# Fitting a nanobody to an OB-fold, mutation by mutation

A protein surface that sets greasy strands beside arginine-rich loops poses an awkward chemical problem. Nonpolar groups gain from being covered, while charged ones resist losing their water unless something replaces it. The target here, a bacterial ChsH2 C-terminal OB-fold domain-containing protein, had just such a surface, and the binder was a 122-residue nanobody.

Target sequence: MSAEFVSDLPSEVAPETSCPPIRSGIFTHSVSGENDEPSLLGGYCCACDSYHFPRSRYCRRCLGAVEEARIGGSGRIYSFTAVRTKPPFGLPQPYGVGFVDLTHSGLRVLGLIDPGSIDDCVIGDPVVLAVKPLGHDGTGQACLRPYFTLMKNDTKPAGSRA

Starting nanobody: QVQLVESGGGLVQAGGSLRLSCAASGSISSFDAIGWYRQAPGKQRELVAVIFNLVRTLYADSVEGRSTISSDNAKNTVYLQLSSLKPEDTAVYYCNAERRINGPDGYEEDYWGQGTQVTVSS

Modelled complex:
């Protein structure tokens, strides 16, 4: 009676506009006709003037109300690694994961690193959030995922930084 | 996947005490925060007490000085001791546990119990 399905669909075949987000309320994604820069969505406590991610029900410092807020999409790599074990949800093998220090909110967040940039990443590199089809969800449907891309890395060969 | 089960509610006279228990089906040390909320009829659910990382405690003003939250890691149970009970403490009390799910799609996971009724007679 289990209906758990594992899709083998490549993430590159899904059109961007037809993919739902992997999870609502975690990142911005395009609304028809808007040209917004992508951002992660977190919580903001007005009383403490502080951000957090992911958004919690109440501020953990003061127990006050939390509003949904853009916490940024630009930052610098704090740390990263290539994860070489079998990935979940059709992500590439290996896939990049790292902590990024976001400029706007000052938060350090864990996120995906663009698979095409793994060999070019250096700690401290500037990155920007992209929201594109990548992998699939738990039902095998293609989905949008946020991931960080290097801002100035479009001409370097793989492995040029040792 | 974690179940939270509250117990210890009941009818008590004003000035009395109760100890509520929240038993978790998994390790309570895996949660960033475990707490107690309450909801009286016709009111919104409000925080009563929370313990962060099983160490730091915070209390709502309405119960400060007459409540204590504590844990027993071996039994995977968190307790709320309420004393000097007042009729306005009458509510359904809910256990809540939160933890951060790390990984590329990280988010905060949130679990609720079914609730236990506390009724304080005047």

Every structure and outcome below was computed, and none was measured at the bench. Residues are numbered sequentially along each chain, without an antibody numbering scheme.

A script chose the mutations, and each candidate was compared with the parent sequence, meaning the best design up to that point. The starting nanobody had no reliably placed position on the target.

## 1. Pro104Gly

The first candidate removed the proline ring at position 104 in the binder's CDR3, the third of its binding loops. That proline had no established contacts. In terms of binding, Pro104Gly was predicted to be a step backward from the parent sequence. The complex stayed uncertain, though glycine plausibly loosened the loop while removing nonpolar surface.

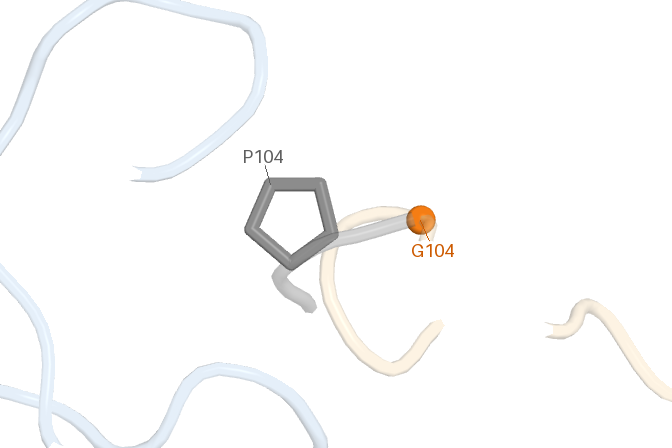
Pro104Gly, with the old binder laid onto the new pose, the old side chain gray and the new residue orange; target residues would be blue, but none is close enough to be drawn. In every panel, a dashed line is a polar contact in that particular model; only those that persist from model to model count as bonds in the text.

## 2. Arg56Tyr

In the binder's CDR2, Arg56, whose partners were unknown, became an uncharged aromatic. The model made this likely a poorer binder than its parent. Shedding positive charge might seem sensible against so many arginines, but no dependable arrangement emerged to explain the result.

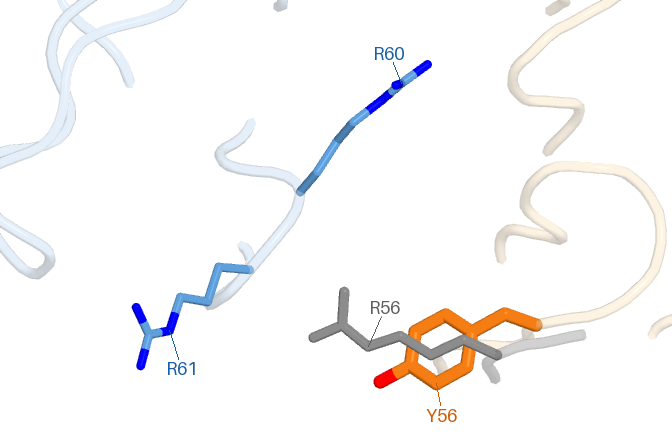
Arg56Tyr, shown with the target's Arg60 and Arg61.

## 3. Pro104Ile

The binder's Pro104, still unplaced, was next exchanged for a branched hydrocarbon. This variant was predicted to bind about as tightly as the parent, which was kept. Its contacts were unresolved, but the contrast with glycine suggested that nonpolar bulk could stand in for the ring.

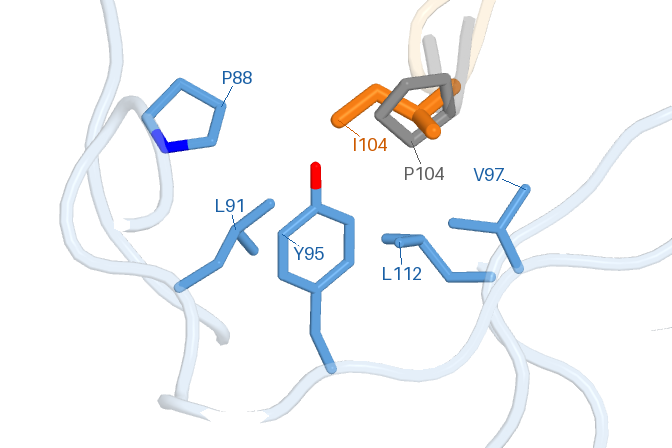
Pro104Ile, shown with the target's Pro88, Leu91, Tyr95, Val97 and Leu112.

## 4. Arg100Glu/Gly103Leu

This candidate reversed a charge and added a leucine in CDR3, at positions with no known partners. With both mutations made, recognition of the target was expected to deteriorate. There was no trustworthy binding geometry, and neither change could be blamed individually.

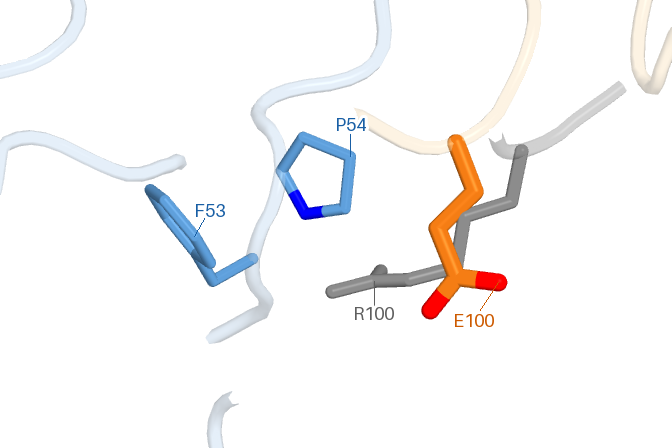
Arg100Glu, shown with the target's Phe53 and Pro54.

## 5. Pro104Lys

Lysine put a long, flexible, positive side chain in place of the binder's Pro104. For predicted binding, this was a step down from the parent. Contacts could not be assigned before or after, although the outcome fitted a preference for nonpolar character here.

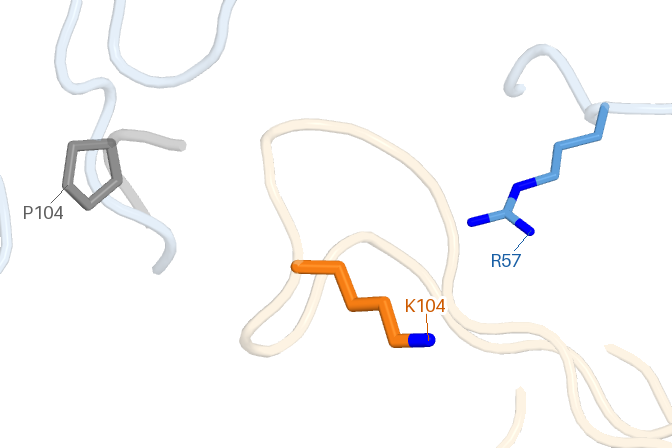
Pro104Lys, with the old binder laid onto the new pose and the target's Arg57 drawn.

## 6. Gly103Ile

Gly103 in CDR3, with no side chain and no defined contacts, became isoleucine. The result was likely a weaker binder, according to the prediction. Isoleucine branches close to the backbone and may have restricted the loop, but the structure was too uncertain to tell.

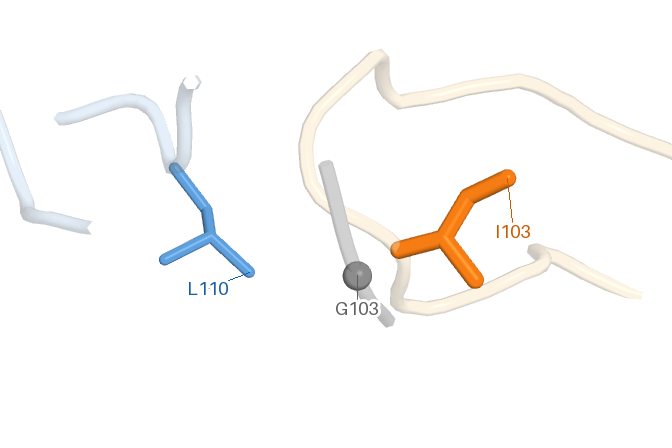
Gly103Ile, shown with the target's Leu110.

## 7. Tyr107Pro

Further along CDR3, proline replaced Tyr107, whose role was undefined. The variant was computed to hold the target less tightly than the parent did. It found no settled position, leaving both the lost aromatic ring and the constrained backbone as possible causes.

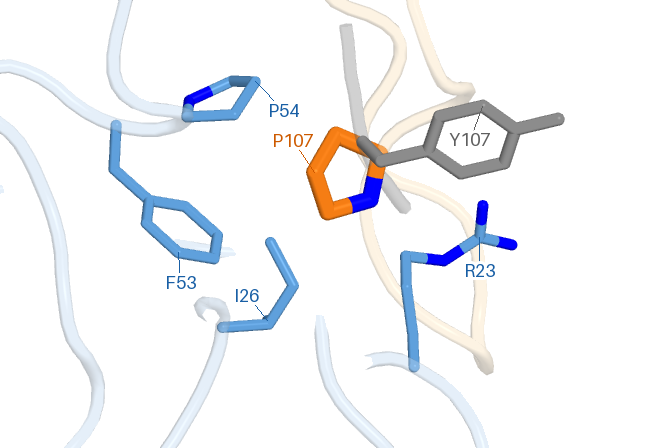
Tyr107Pro, shown with the target's Arg23, Ile26, Phe53 and Pro54.

## 8. Tyr107Ser

Serine kept a hydroxyl at the same unplaced binder position while dropping the ring. Recognition was predicted to suffer. Although contacts remained unclear, serine lacks proline's backbone constraint, so the missing tyrosine became the simpler explanation for both results.

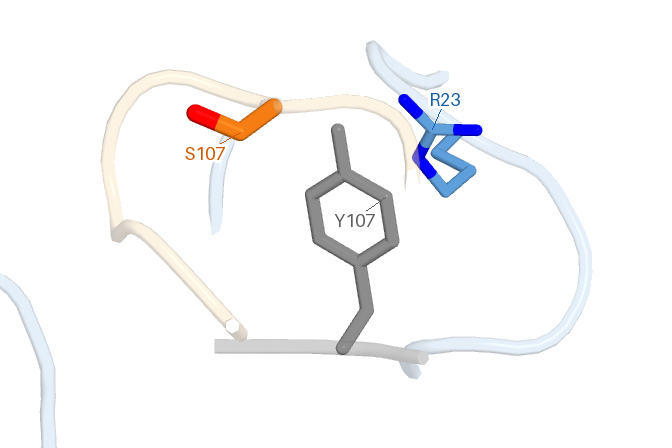
Tyr107Ser, with the old binder laid onto the new pose and the target's Arg23 drawn.

## 9. Arg100Tyr/Gly103Lys

These mutations effectively moved a positive charge along CDR3 and added an aromatic ring, at positions still lacking assigned partners. In modelled binding, the pair fell behind the parent. The complex was again poorly defined, and the two effects could not be separated.

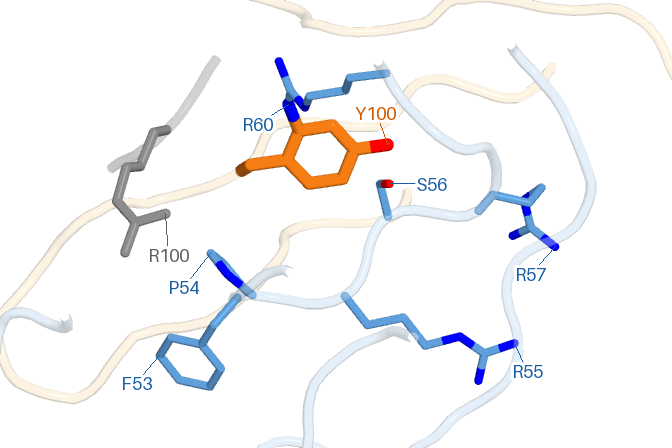
Arg100Tyr, shown with the target's Phe53, Pro54, Arg55, Ser56, Arg57 and Arg60.

## 10. Tyr107Thr

Threonine offered a hydroxyl and a methyl group in place of the binder's Tyr107. This too was predicted to be a poorer binder than the parent. Neither version had reliable contacts, but three smaller replacements now pointed toward a need for tyrosine's size or aromatic face.

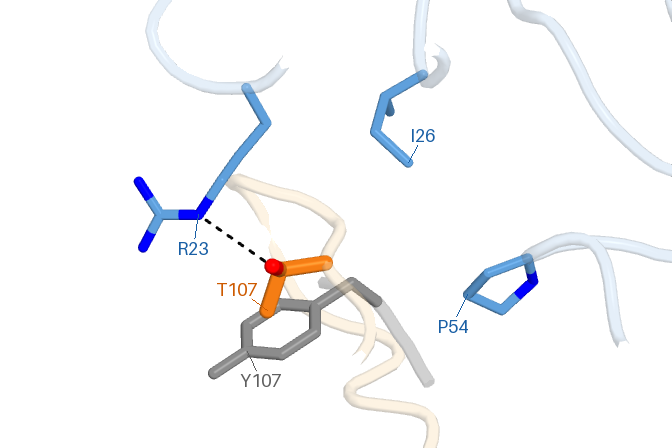
Tyr107Thr, shown with the target's Arg23, Ile26 and Pro54.

## 11. Asp105Gly

This mutation stripped the acidic side chain from CDR3's Asp105, which had no identified partner. The variant was expected to bind less tightly than the parent. No clear interface appeared; losing the side chain or adding flexibility could each have been responsible.

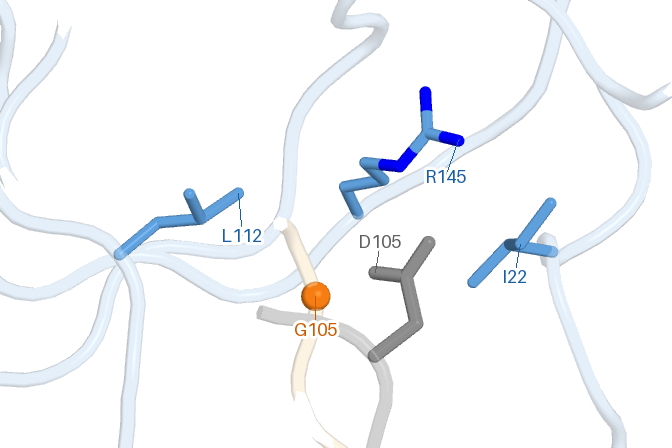
Asp105Gly, shown with the target's Ile22, Leu112 and Arg145.

## 12. Ala33Tyr/Asp110Pro

The binder's Ala33 in CDR1 grew into a tyrosine, while its Asp110 in CDR3 became proline. Neither had established contacts. Together, the mutations were predicted to impair recognition. The nanobody's placement stayed doubtful and offered no explanation.

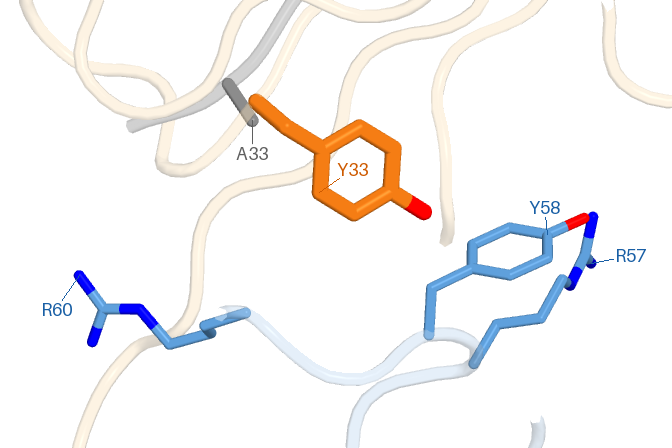
Ala33Tyr, shown with the target's Arg57, Tyr58 and Arg60.

## 13. Gly106Ala

A single methyl group was added to CDR3 at Gly106, another residue without a known partner. In terms of predicted binding, Gly106Ala was an improvement, and it became the new parent sequence.

The nanobody now took up a well-defined position, with Ala106 resting against the target's Phe53. Alanine permits fewer backbone conformations than glycine, so it may have steadied the loop as well as supplying a small nonpolar contact.

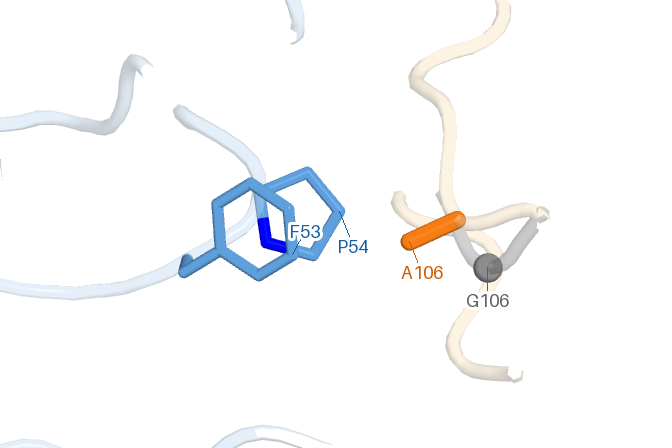
Gly106Ala, shown with the target's Phe53 and Pro54.

## 14. Pro104Ser

In the new parent, the binder's Pro104 lay against the target's Val97, Leu110, Gly111 and Leu112. Swapping it for serine gave what was likely a far poorer binder, and the model no longer placed the nanobody reliably.

A small polar group would cover that greasy strand surface badly. This reading fitted the whole series, in which isoleucine was tolerated while glycine, lysine and serine lost ground.

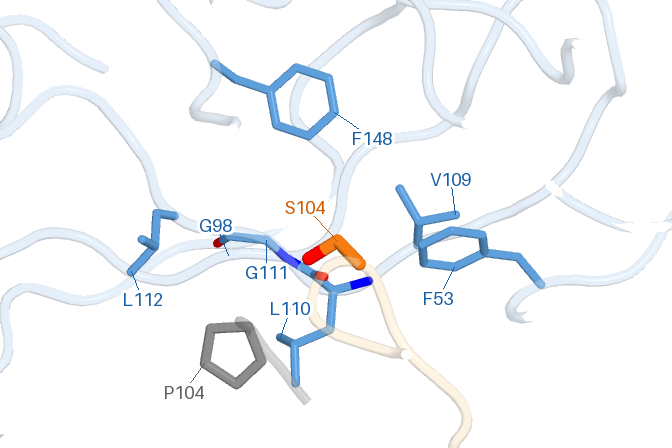
Pro104Ser laid onto the earlier design's pose, with target residues including Phe53, Val109, Leu110, Gly111, Leu112 and Phe148.

## 15. Arg100Tyr

Tyrosine was now tried alone at the binder's Arg100. That arginine had touched the target's Pro54, Ser56 and Arg60, hydrogen-bonding to Ser56 and the Pro54 backbone despite Arg60's nearby positive charge. The variant was predicted to bind less tightly than the parent.

The defined interface disappeared. Arginine's hydrogen bonds may have been worth more than relief from repulsion, consistent with both earlier double mutants that removed it.

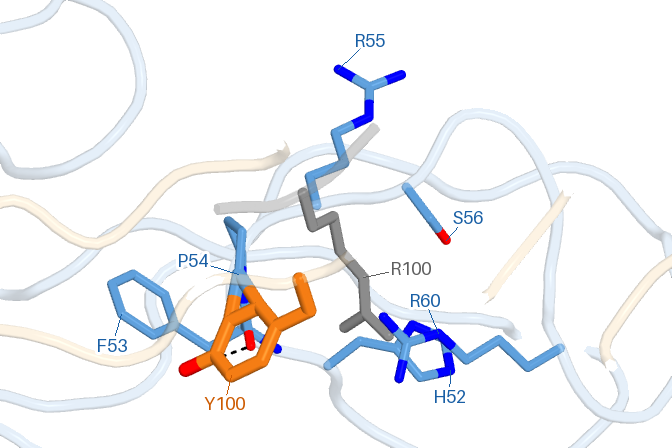
Arg100Tyr, shown with the target's His52, Phe53, Pro54, Arg55, Ser56 and Arg60.

## 16. Gly103Trp

The binder's Gly103 only grazed the target's Leu110, and this candidate gave it the largest side chain available. Recognition was expected to stay about the same, so the parent was retained.

Trp103 reached the target's Pro88, Tyr95, Val97 and Leu110. In the binder's framework, Tyr37 picked up the target's Arg57 and Tyr58, and Leu47 met its Leu63. However, the binder's Arg56 left Leu63, Pro104 left Val97, and Arg100 lost its hydrogen bond to the Pro54 backbone. Gains and losses apparently cancelled. As with isoleucine, extra bulk here brought no net benefit.

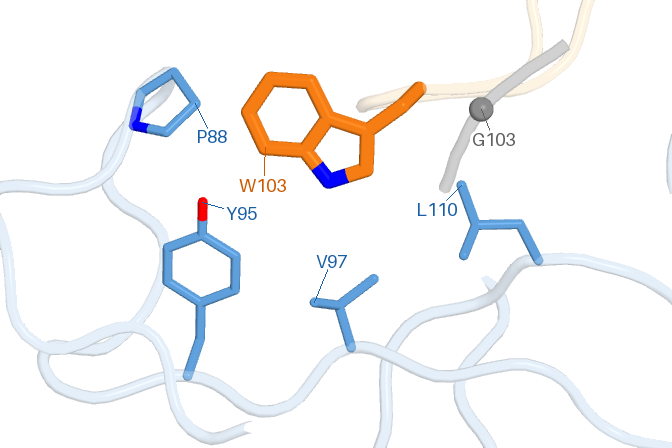
Gly103Trp, shown with the target's Pro88, Tyr95, Val97 and Leu110.

## 17. Gly35Trp

Tryptophan was next placed in CDR1 at Gly35, which had made no consistent contact with the target. Gly35Trp was predicted to be a step forward in binding, and it joined Gly106Ala in the parent sequence.

Trp35 settled against the target's Tyr58 and Leu63, while the binder's Tyr37 gained contact with Tyr58 and its Leu47 with Leu63. The binder's Phe52 and Arg56 let go of Leu63, and Glu98 replaced Asp32 as the salt-bridge partner of the target's Arg60. The broad indole ring probably filled empty space, joining the framework residues in a continuous nonpolar patch.

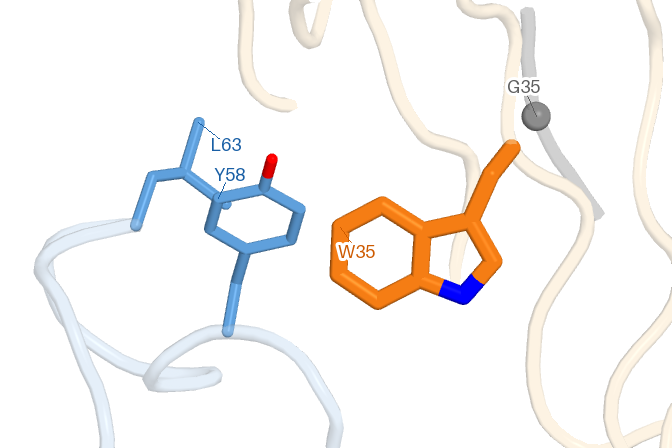
Gly35Trp, with the old binder laid onto the new pose and the target's Tyr58 and Leu63 drawn.

## 18. Asp105Phe/Glu108Tyr

Two CDR3 acids became aromatics. The binder's Asp105 had leaned on the target's Arg145 and formed a salt bridge with it, while Glu108 had just brushed the target's Arg55 and Ser56. The model made this likely a much better binder than the parent, and both mutations were kept.

Phe105 nestled among the target's Leu40, Val109, Gly111, Leu112, Leu129, Pro146, Tyr147 and Phe148, and its backbone hydrogen-bonded to that of Leu110. Tyr108 lay along the target's Pro54, Arg55, Ser56 and Arg60. The binder's Pro104 also gained contact with Gly111, although its framework Arg45 came close to the like-charged Arg57.

Burying a phenyl ring plausibly repaid the lost salt bridge, something glycine at 105 could not have done. Tyrosine's flat face also suits proline rings and arginine side chains. Neither mutation was tested alone, so the credit belonged to the pair.

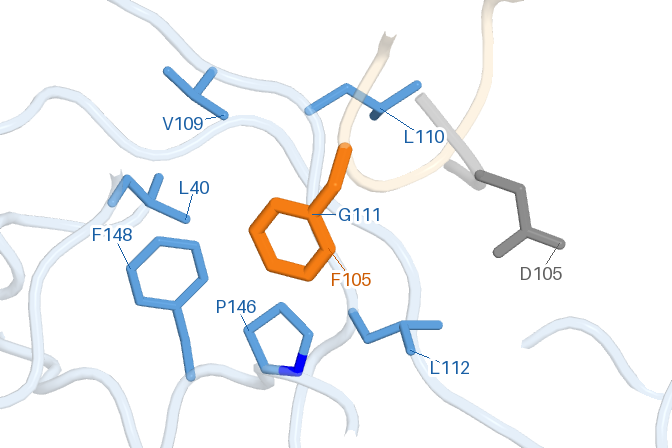
Asp105Phe, with the old binder laid onto the new pose and the target's Leu40, Val109, Leu110, Gly111, Leu112, Pro146 and Phe148 drawn.

## What the target wanted

The best design overall carried Gly35Trp/Asp105Phe/Gly106Ala/Glu108Tyr. It had a confidently modelled interface and was predicted to bind far better than the starting nanobody.

Final sequence: QVQLVESGGGLVQAGGSLRLSCAASGSISSFDAIWWYRQAPGKQRELVAVIFNLVRTLYADSVEGRSTISSDNAKNTVYLQLSSLKPEDTAVYYCNAERRINGPFAYYEDYWGQGTQVTVSS

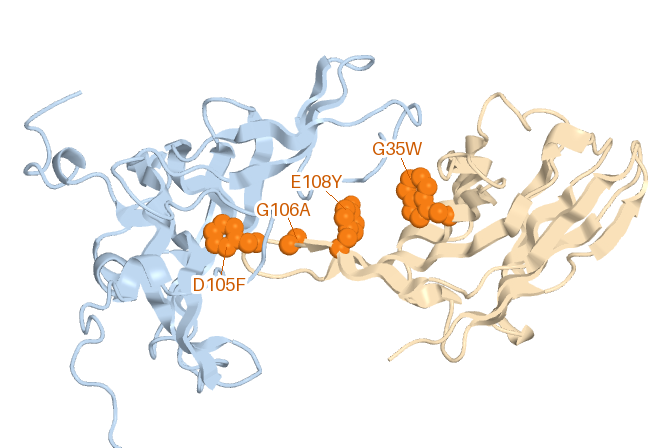
The final complex, with the target pale blue, the binder pale orange and the side chains that differ from the start as orange spheres.

The predictions favored nonpolar cover for the target's strands: the binder's Pro104 over Val97, Gly111 and Leu112, and Phe105 in the adjoining hydrophobic pocket. Next along the loop, they preferred alanine to glycine at 106, which finally rested on the target's Pro54. Aromatics suited the target's loops, with the binder's Tyr107 against Arg23 and Tyr108 along Pro54, Arg55, Ser56 and Arg60. A second nonpolar patch, on the target's Tyr58 and Leu63, was covered by the binder's Trp35, Tyr37, Leu47 and Leu58.

Polar partners completed the modelled interface. The binder's Glu98 and Asp110 formed salt bridges with the target's Arg60 and Arg57, respectively. Arg60 also met the binder's Phe52 and, through a backbone hydrogen bond, its Arg56.

The predictions discouraged glycine or polar residues at binder position 104, glycine at 105 and small residues at 107, and gave no reward for bulk at 103. They also disfavored swapping Arg56 or Arg100 for tyrosine, although Arg100 was not among the final contacts. Overall, they favored a binder that set aromatic rings against nonpolar surfaces while keeping acids where they could pair with the target's arginines.